The target was a DUF4440 domain-containing protein from Trichoplax.

Target sequence: MASGSESDIGDKISKASKKFHDTLNSNNLDEIKSMYTSDATLMPHGYESVIGNEAITEFYRSLKREGATHGKVSMVEWGAIGHDLLFERGTFTVYTKEGVPIDVGKYVTIWKEIDQELKAYIDIANSNSRNSSN

Starting nanobody binder, numbered sequentially along the chain: QVQLVESGGGLVQPGGSLRLSCVDSRSIYSYIRMNWYRQAPGKERELVAALIMYRYAKYADSVKGRFTISRDNAKNTVYLQMRDLKPEDTAVYYCNLRDPLDGEDTPWGQGTQVTVSS

Here is the predicted structure of the unmutated complex.
């Protein structure tokens, strides 16, 4: 697995990741649909997998309605894993509208290159918080 | 449409404890928010506790420190553990759950009566 071996790959991933997170942090969530492949899988901590870019968009809309209004990520590692597949892993913090941190965790995103654009294909998030059960 | 079944209510003396249960045949992993409400006679239904995004809980000020919302995934059950019960906690208690994909809450069930009196 390559990590940081080519700045061109890193730049591609950084741009895609920034655009994706800026869009998540905006009010224009309909654009999220186009940033996932149509058959993408989101694997949120504590939920069943969410299949397809339409369902994924609705899931993010629900997170915002429940108070998870924006997030920040720090990319830790990235690389190529195949012909049209790139990966990124890092950490995240999720905030309320008031800027209160409500979740801290780590993620892996598998990006797929389609028509010279990166779209999220598999996206997993794992909260550092322990199980909500007592 | 799914209808939840509340249970665990009853008659208890002040200072007592009860644990309410809310059972759904579908996986509770499917829900973004799990709520407990109560309705006293002649009053509007009020939110008592919510478990949001599987991990953080909110409580009405009147019950903070006394009530705990939780879930048991193996039993598809949401709980409301009530401690140090007071006469003003007397009400019918209802649960509902919010679906992340359509944003709708499950319909109200019959609820479970909690009565706190000496």
């Amino acid at each position: 697995m390559a990590s940081g071996s080519e700045s061109d790959i890193g730049d591609k991933i950084s741009k895609a990741s920034k655009k994706f997170h800026d869009t998540l942090n905006s009010n224009n969530l309909d654009e999220i649909k186009s940033m996932y492949t149509s058959d993408a899988t989101l694997m949120p901590h504590g939920y069943e997998s969410v299949i397809g870019n339409e369902a994924i968009t609705e899931f993010y809309r629900s997170l915002k309605r429940e108070g998870a209004t924006h997030g920040k990520v720090s990319m830790v590692e990235w690389g190529a894993i195949g012909h049209d597949l790139l990966f990124e892993r890092g950490t995240f913090t999720v905030y309320t509208k008031e800027g209160v941190p409500i979740d801290v965790g780590k993620y892996v995103t598998i990006w797929k290159e389609i028509d010279q654009e990166l779209k999220a294909y598999i996206d997993i998030a794992n909260s550092n918080s322990r199980n909500s059960s007592n | 449409q799914v209808q939840l079944v509340e249970s665990g209510g009853g008659l208890v003396q002040p200072g007592g404890s009860l644990r309410l249960s809310c059972v759904d045949s579908r996986s509770i992993y499917s829900y973004i928010r799990m709520n407990w409400y109560r309705q006293a006679p002649g009053k509007e239904r009020e939110l008592v506790a919510a478990l949001i995004m599987y991990r953080y809980a909110k409580y009405a000020d009147s019950v903070k420190g006394r009530f705990t919302i939780s879930r048991d995934n193996a039993k598809n059950t949401v709980y409301l553990q009530m401690r140090d019960l007071k006469p003003e906690d007397t009400a019918v208690y209802y649960c509902n759950l919010r679906d992340p994909l359509d944003g709708e809450d499950t319909p109200w069930g019959q609820g479970t009566q909690v009565t706190v009196s000496s």

All structures and outcomes here were computed, and none was confirmed by experiment.

## Trial 1: Y54H

The Y54H mutant looked like an improvement in predicted binding over the starting design, the first baseline. In the binder's CDR2, Tyr54 had packed on target His45, Gly46 and Tyr47 and made a backbone hydrogen bond to Ser132. His54 kept the Gly46 and Tyr47 packing and hydrogen-bonded to the Gly46 backbone instead, while binder Met53 gained contact with target Glu66. The smaller polar ring may have suited this loop's exposed backbone. Y54H entered the baseline.

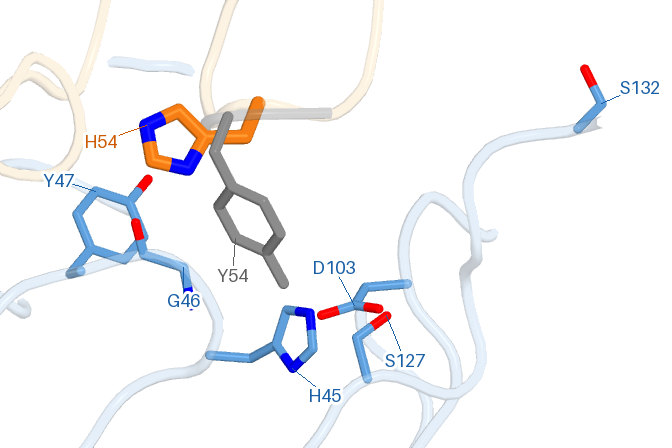
Y54H near target His45, Gly46 and Tyr47, with the old side chain gray, the new one orange and target residues blue. These views use one predicted model apiece and draw its polar contacts as dashes; the text goes by what most predictions agree on, which may be fewer bonds.

## Trial 2: Y29W and I32F

For the Y29W/I32F variant, expected binding was far weaker than the baseline's. In CDR1, Tyr29 had rested on target Gly46, and Ile32 had fitted against target Tyr47, Ser62, Leu63 and Glu66. The variant could not be placed reliably on the target. Both mutations added bulk, so crowding was plausible, though neither could be singled out. The baseline stayed.

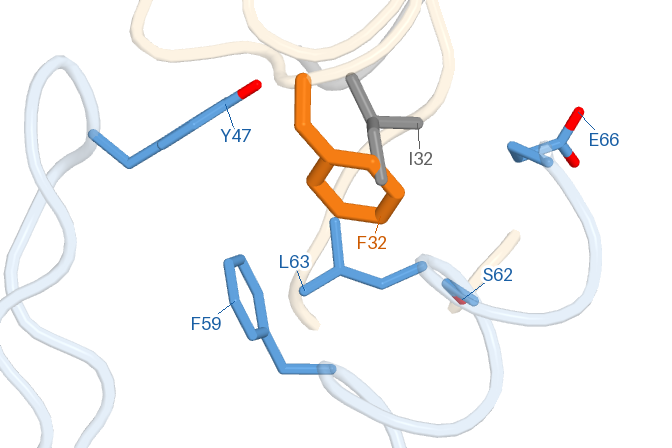
I32F with target Tyr47, Ser62, Leu63 and Glu66.

## Trial 3: H54Y and L101N

Predicted affinity for H54Y with L101N showed a steep decline from the baseline, and the binding geometry became uncertain. H54Y undid the first mutation, removing the histidine that bonded to target Gly46. In CDR3, Leu101 had covered target Ala55 and Phe59, a nonpolar patch that an amide would probably serve poorly. L101N was not tested alone, so its share was unknown. Neither mutation was kept.

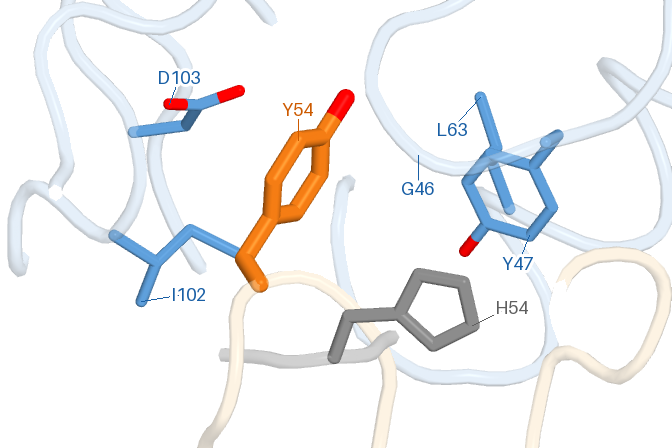
H54Y near target Gly46 and Tyr47, with the variant laid onto the earlier design's pose.

## Trial 4: I32L, M53F and P100V

Under I32L, M53F and P100V, modelled affinity went down sharply, and no dependable complex emerged. All three binder positions had faced one target helix: Ile32 at Ser62, Leu63 and Glu66, Met53 at Leu63 and Glu66 through Ala68, and Pro100 at Phe59 and Ser62. The replacements were all nonpolar, which pointed to shape as the likely problem without identifying the position. The set was dropped.

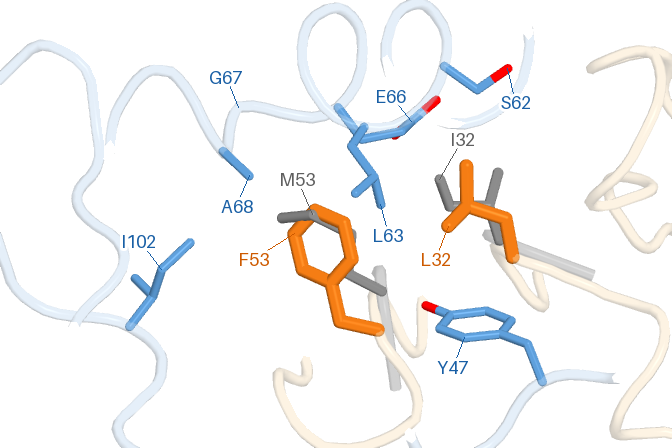
M53F and I32L around target Tyr47, Leu63, Glu66 and Ala68.

## Trial 5: Y29N, P100V and G103F

With Y29N, P100V and G103F, the binder's predicted affinity rose greatly. In CDR1, Tyr29 had touched only target Gly46, whereas Asn29 lay along Gly46, Tyr47 and Glu48 and formed a backbone-to-backbone hydrogen bond with Glu48. In CDR3, Val100 retained proline's packing on target Phe59 and its backbone hydrogen bond to Ser62, and also reached Tyr47. Gly103 had only grazed target Arg65, but Phe103 spread across Ser62, Arg65 and Glu66.

Meanwhile, binder Ile32 lost contact with target Tyr47, and binder His54 lost its bond to target Gly46. Broader coverage of the target loop and helix apparently outweighed these losses, although no single mutation could take the credit. All three joined the baseline.

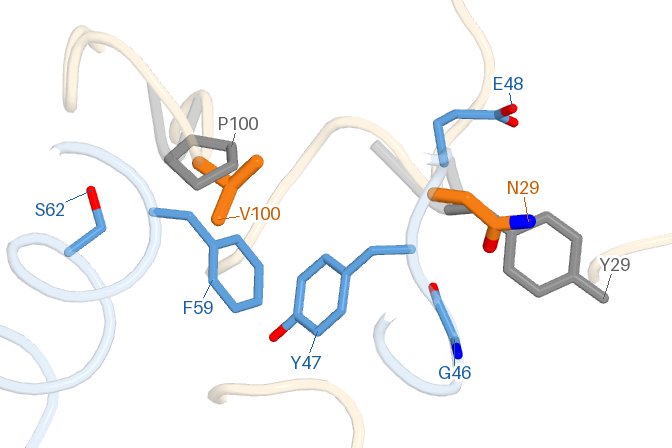
P100V and Y29N beside target Gly46, Tyr47, Glu48, Phe59 and Ser62.

## Trial 6: L51E

The L51E variant's predicted engagement with the target faded markedly. At this CDR2 position, leucine and glutamate alike only brushed target Ser132. Elsewhere, binder Ser27 lost its hydrogen bond to target Glu48, binder Asn29 left Gly46 and Tyr47, and binder Arg98 came near the like-charged target Arg65. Position 51 usually points into a nanobody's core, so a charge there may have unsettled the loops. Leu51 remained.

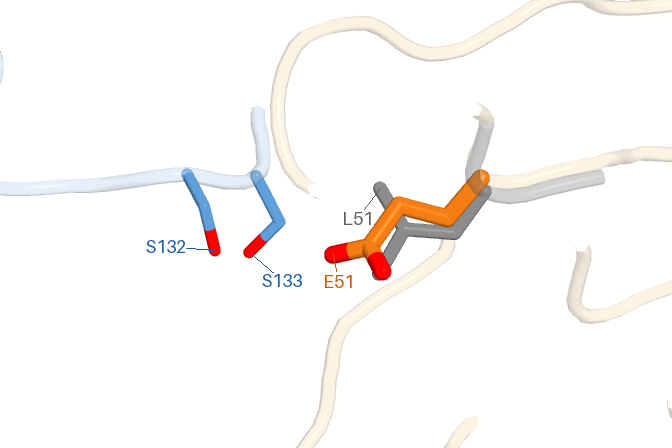
L51E near target Ser132 and Ser133.

## Trial 7: M34F and Y56F

The M34F/Y56F mutant looked like a step forward in computed binding. In CDR2, Tyr56 had hydrogen-bonded to the backbone of target Glu66. Lacking that hydroxyl, Phe56 packed on target Ile102, a natural partner for a nonpolar ring, and binder Arg55 regained a hydrogen bond to the Ile102 backbone. CDR1 position 34 made no lasting target contact before or after, so any contribution from it was probably indirect. The mutations were not separated, and both were carried forward.

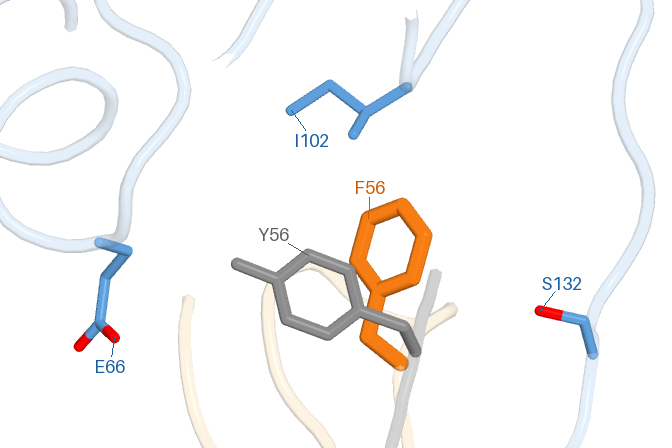
Y56F with target Glu66, Ile102 and Ser132.

## Trial 8: I52H, R55N and F103I

For I52H, R55N and F103I together, expected binding fell far below the baseline's, with no trustworthy placement on the target. Binder Arg55 had formed a salt bridge with target Asp103 and hydrogen bonds to Ser129 and the Ile102 backbone. A short, neutral asparagine could hardly have reproduced that network. However, binder Ile52 and Phe103, both packed on target Glu66, changed too, leaving the cause unresolved. None was retained.

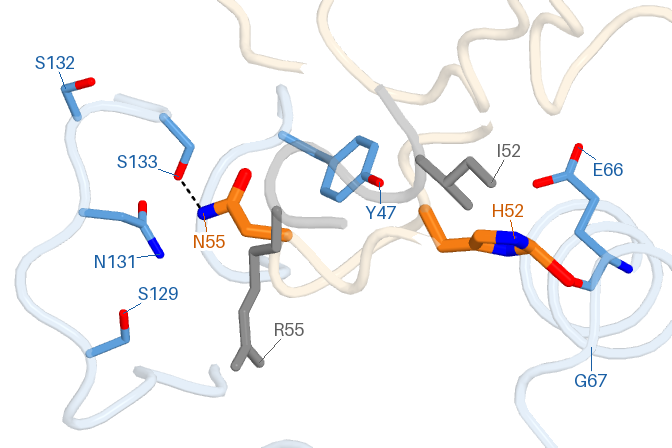
R55N and I52H with target Glu66, Ser129 and Ser132.

## Trial 9: L51E

The affinity prediction for L51E, now on the updated baseline, was again a large decline. This time even the binder's placement was uncertain. Since Leu51 scarcely met target Ser132, lost direct contact explained little, and the repeated result was consistent with a structural role inside the binder. The baseline was unchanged.

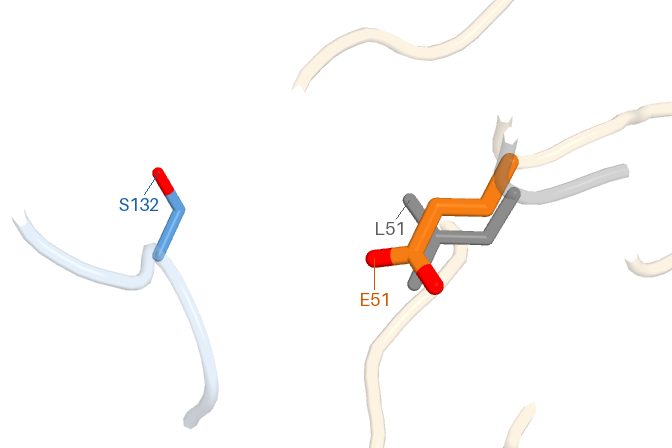
L51E beside target Ser132.

## Trial 10: Y31W, R55T and F103W

Under Y31W, R55T and F103W, predicted affinity dropped steeply, and the complex could not be modelled with confidence. CDR1 Tyr31 had only skimmed target Tyr47. Threonine at binder position 55 lacked the charge to pair with target Asp103, and tryptophan enlarged the ring that had lain on target Ser62, Arg65 and Glu66. As in trial 8, binder positions 55 and 103 changed together, so their effects remained entangled. All three mutations were discarded.

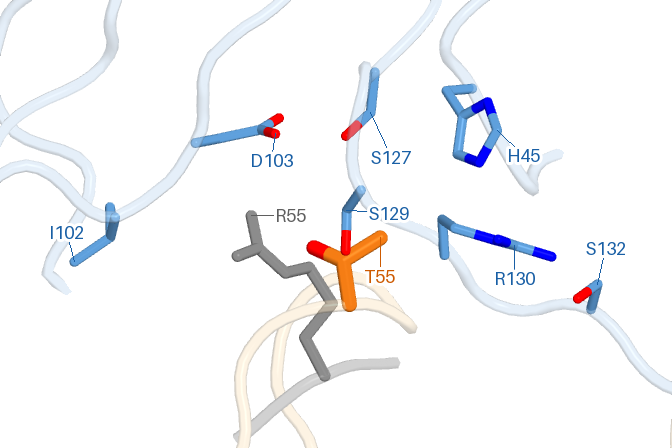
R55T with target Ile102, Asp103 and Ser129.

## Trial 11: A57T

With A57T, the binder's computed affinity fell a long way. CDR2 Ala57 had packed on Asn134, the last residue of the target sequence, and Thr57 made no persistent target contact. The branched side chain may have fitted poorly where a methyl group had sufficed, but this peripheral contact hardly explained so large a loss. Ala57 stayed.

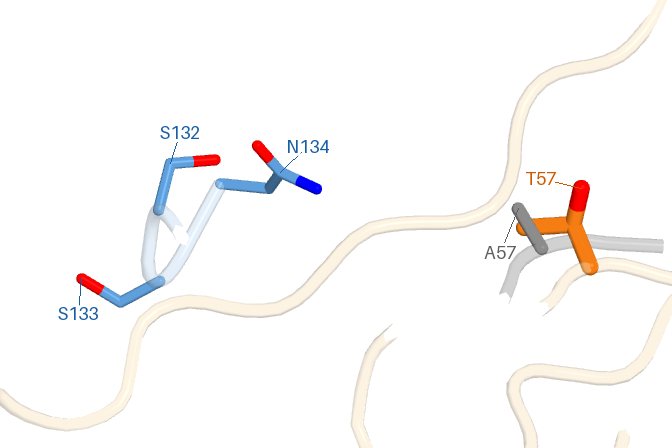
A57T near target Ser132, Ser133 and Asn134.

## Trial 12: Y59F

The Y59F variant's engagement was predicted to weaken greatly. Tyr59, at the end of CDR2, had marginal contact with target Asn134, and Phe59 had no stable contact. Binder Tyr31 gained a backbone hydrogen bond to target Tyr47, and binder Arg55 gained packing on target Ser132. Yet, as in trial 6, binder Ser27 parted from target Glu48, binder Asn29 left Gly46 and Tyr47, and binder Arg98 approached target Arg65. How one missing hydroxyl produced these distant shifts was unclear. The tyrosine was kept.

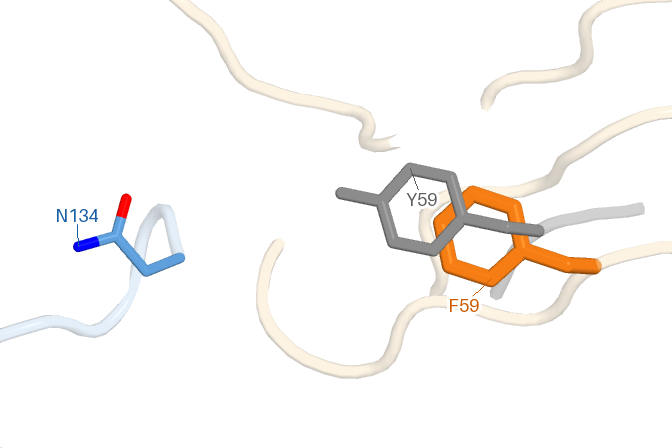
Y59F near target Asn134.

## Trial 13: R98Y

The R98Y mutant looked like a major step backward in predicted binding, and its position on the target was unresolved. CDR3 Arg98 had formed a salt bridge with target Glu66, which a neutral tyrosine could not replace. Binder Arg33 paired with the same glutamate but apparently could not compensate. Arg98 remained in the baseline.

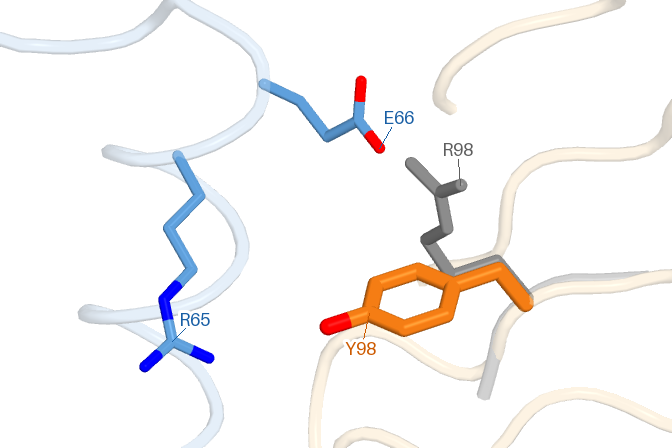
R98Y near target Arg65 and Glu66, with the variant laid onto the earlier design's pose.

## Trial 14: S27W and A57Y

For the S27W/A57Y variant, expected binding was much weaker than the baseline's, and no reliable arrangement was found. Large aromatics replaced CDR1 Ser27, which had hydrogen-bonded to target Glu48, and CDR2 Ala57, which had rested on target Asn134. The result fitted the poor showing of a larger residue at position 57 in trial 11, although losing the serine could also have mattered. Neither mutation was adopted.

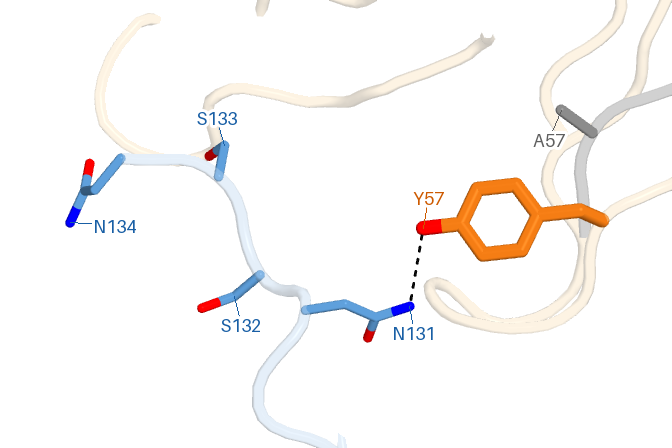
A57Y beside target Asn131 through Asn134.

## Trial 15: F103M

Modelled affinity for F103M declined heavily from the baseline. Binder Met103 packed on target Ser62, Arg65 and Glu66, just as Phe103 had, so the contact partners did not explain the difference. A flat, rigid ring may have covered this helix surface better than a flexible chain. Phe103 was retained.

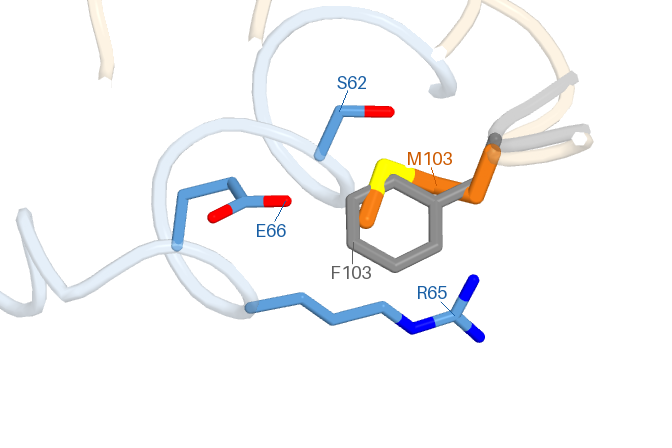
F103M against target Ser62, Arg65 and Glu66.

## Trial 16: A57G, V100I and L101R

Under A57G, V100I and L101R, predicted affinity went far down, leaving no credible model of the complex. Glycine removed the methyl group that had met target Asn134, and isoleucine added bulk where Val100 had fitted against target Tyr47 and Phe59. Arginine brought a charge to the nonpolar patch of target Val50, Ala55 and Phe59 that Leu101 had covered. That mismatch echoed trial 3, but again was not isolated. The baseline stood.

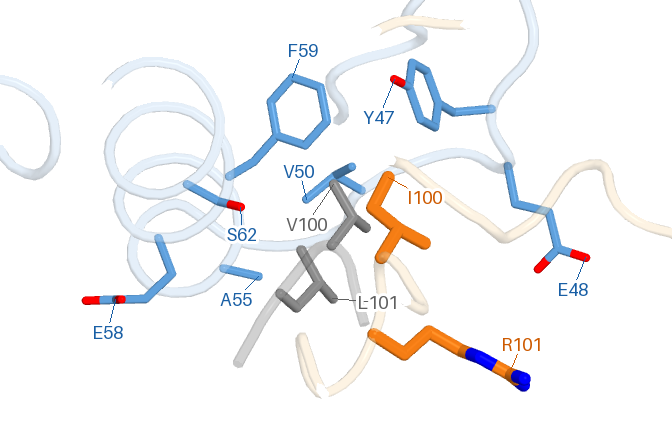
V100I and L101R with target Tyr47, Val50, Ala55 and Phe59.

## Trial 17: I32L

With I32L, the binder's predicted affinity fell sharply, and its placement became unreliable. CDR1 Ile32 had nestled among target Tyr47, Ser62, Leu63 and Glu66. Leucine has the same size but branches farther from the backbone, so this site appeared to select for shape. That reading also fitted trials 2 and 4, which had both replaced Ile32. The mutation was not kept.

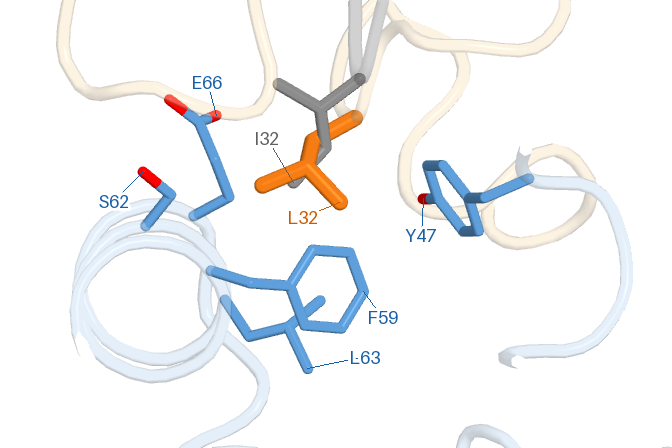
I32L among target Tyr47, Ser62, Leu63 and Glu66.

## What the predictions favored

The best design came from trial 7 and carried Y29N, M34F, Y54H, Y56F, P100V and G103F. Its interface was confidently modelled, and its predicted binding was far stronger than the starting design's.

Final sequence: QVQLVESGGGLVQPGGSLRLSCVDSRSINSYIRFNWYRQAPGKERELVAALIMHRFAKYADSVKGRFTISRDNAKNTVYLQMRDLKPEDTAVYYCNLRDVLDFEDTPWGQGTQVTVSS

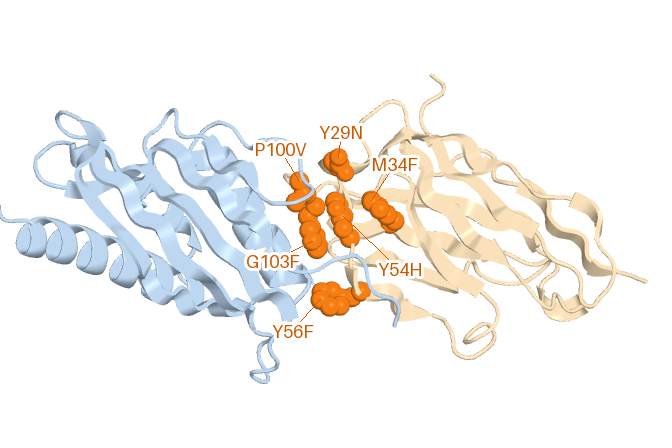
The final complex, with the target pale blue, the binder pale orange and side chains that differ from the start as orange spheres.

Along the target helix, the predictions favored closely fitted nonpolar binder residues: Ile32 and Met53 at Leu63, Val100 and Leu101 at Phe59, and Phe103 across Ser62, Arg65 and Glu66. The target's acids called for positive charge, with binder Arg33 and Arg98 at Glu66 and binder Arg55 at Asp103, beside Phe56 on target Ile102. The target loop from Gly46 to Glu48 suited compact hydrogen-bonding partners, namely binder Ser27, Asn29 and His54. The support was most direct for binder Ile32, His54, Arg98 and Phe103, each of which was compared with a single substitution.

The predictions argued against reshaping binder Ile32, trading Phe103 for a flexible chain or removing the charge at position 98. Polar residues at binder position 101 and loss of Arg55 also looked unfavorable, though only in combinations. Finally, they favored leaving binder Leu51, Ala57 and Tyr59 alone, since even residues with little target contact proved costly to change in the models.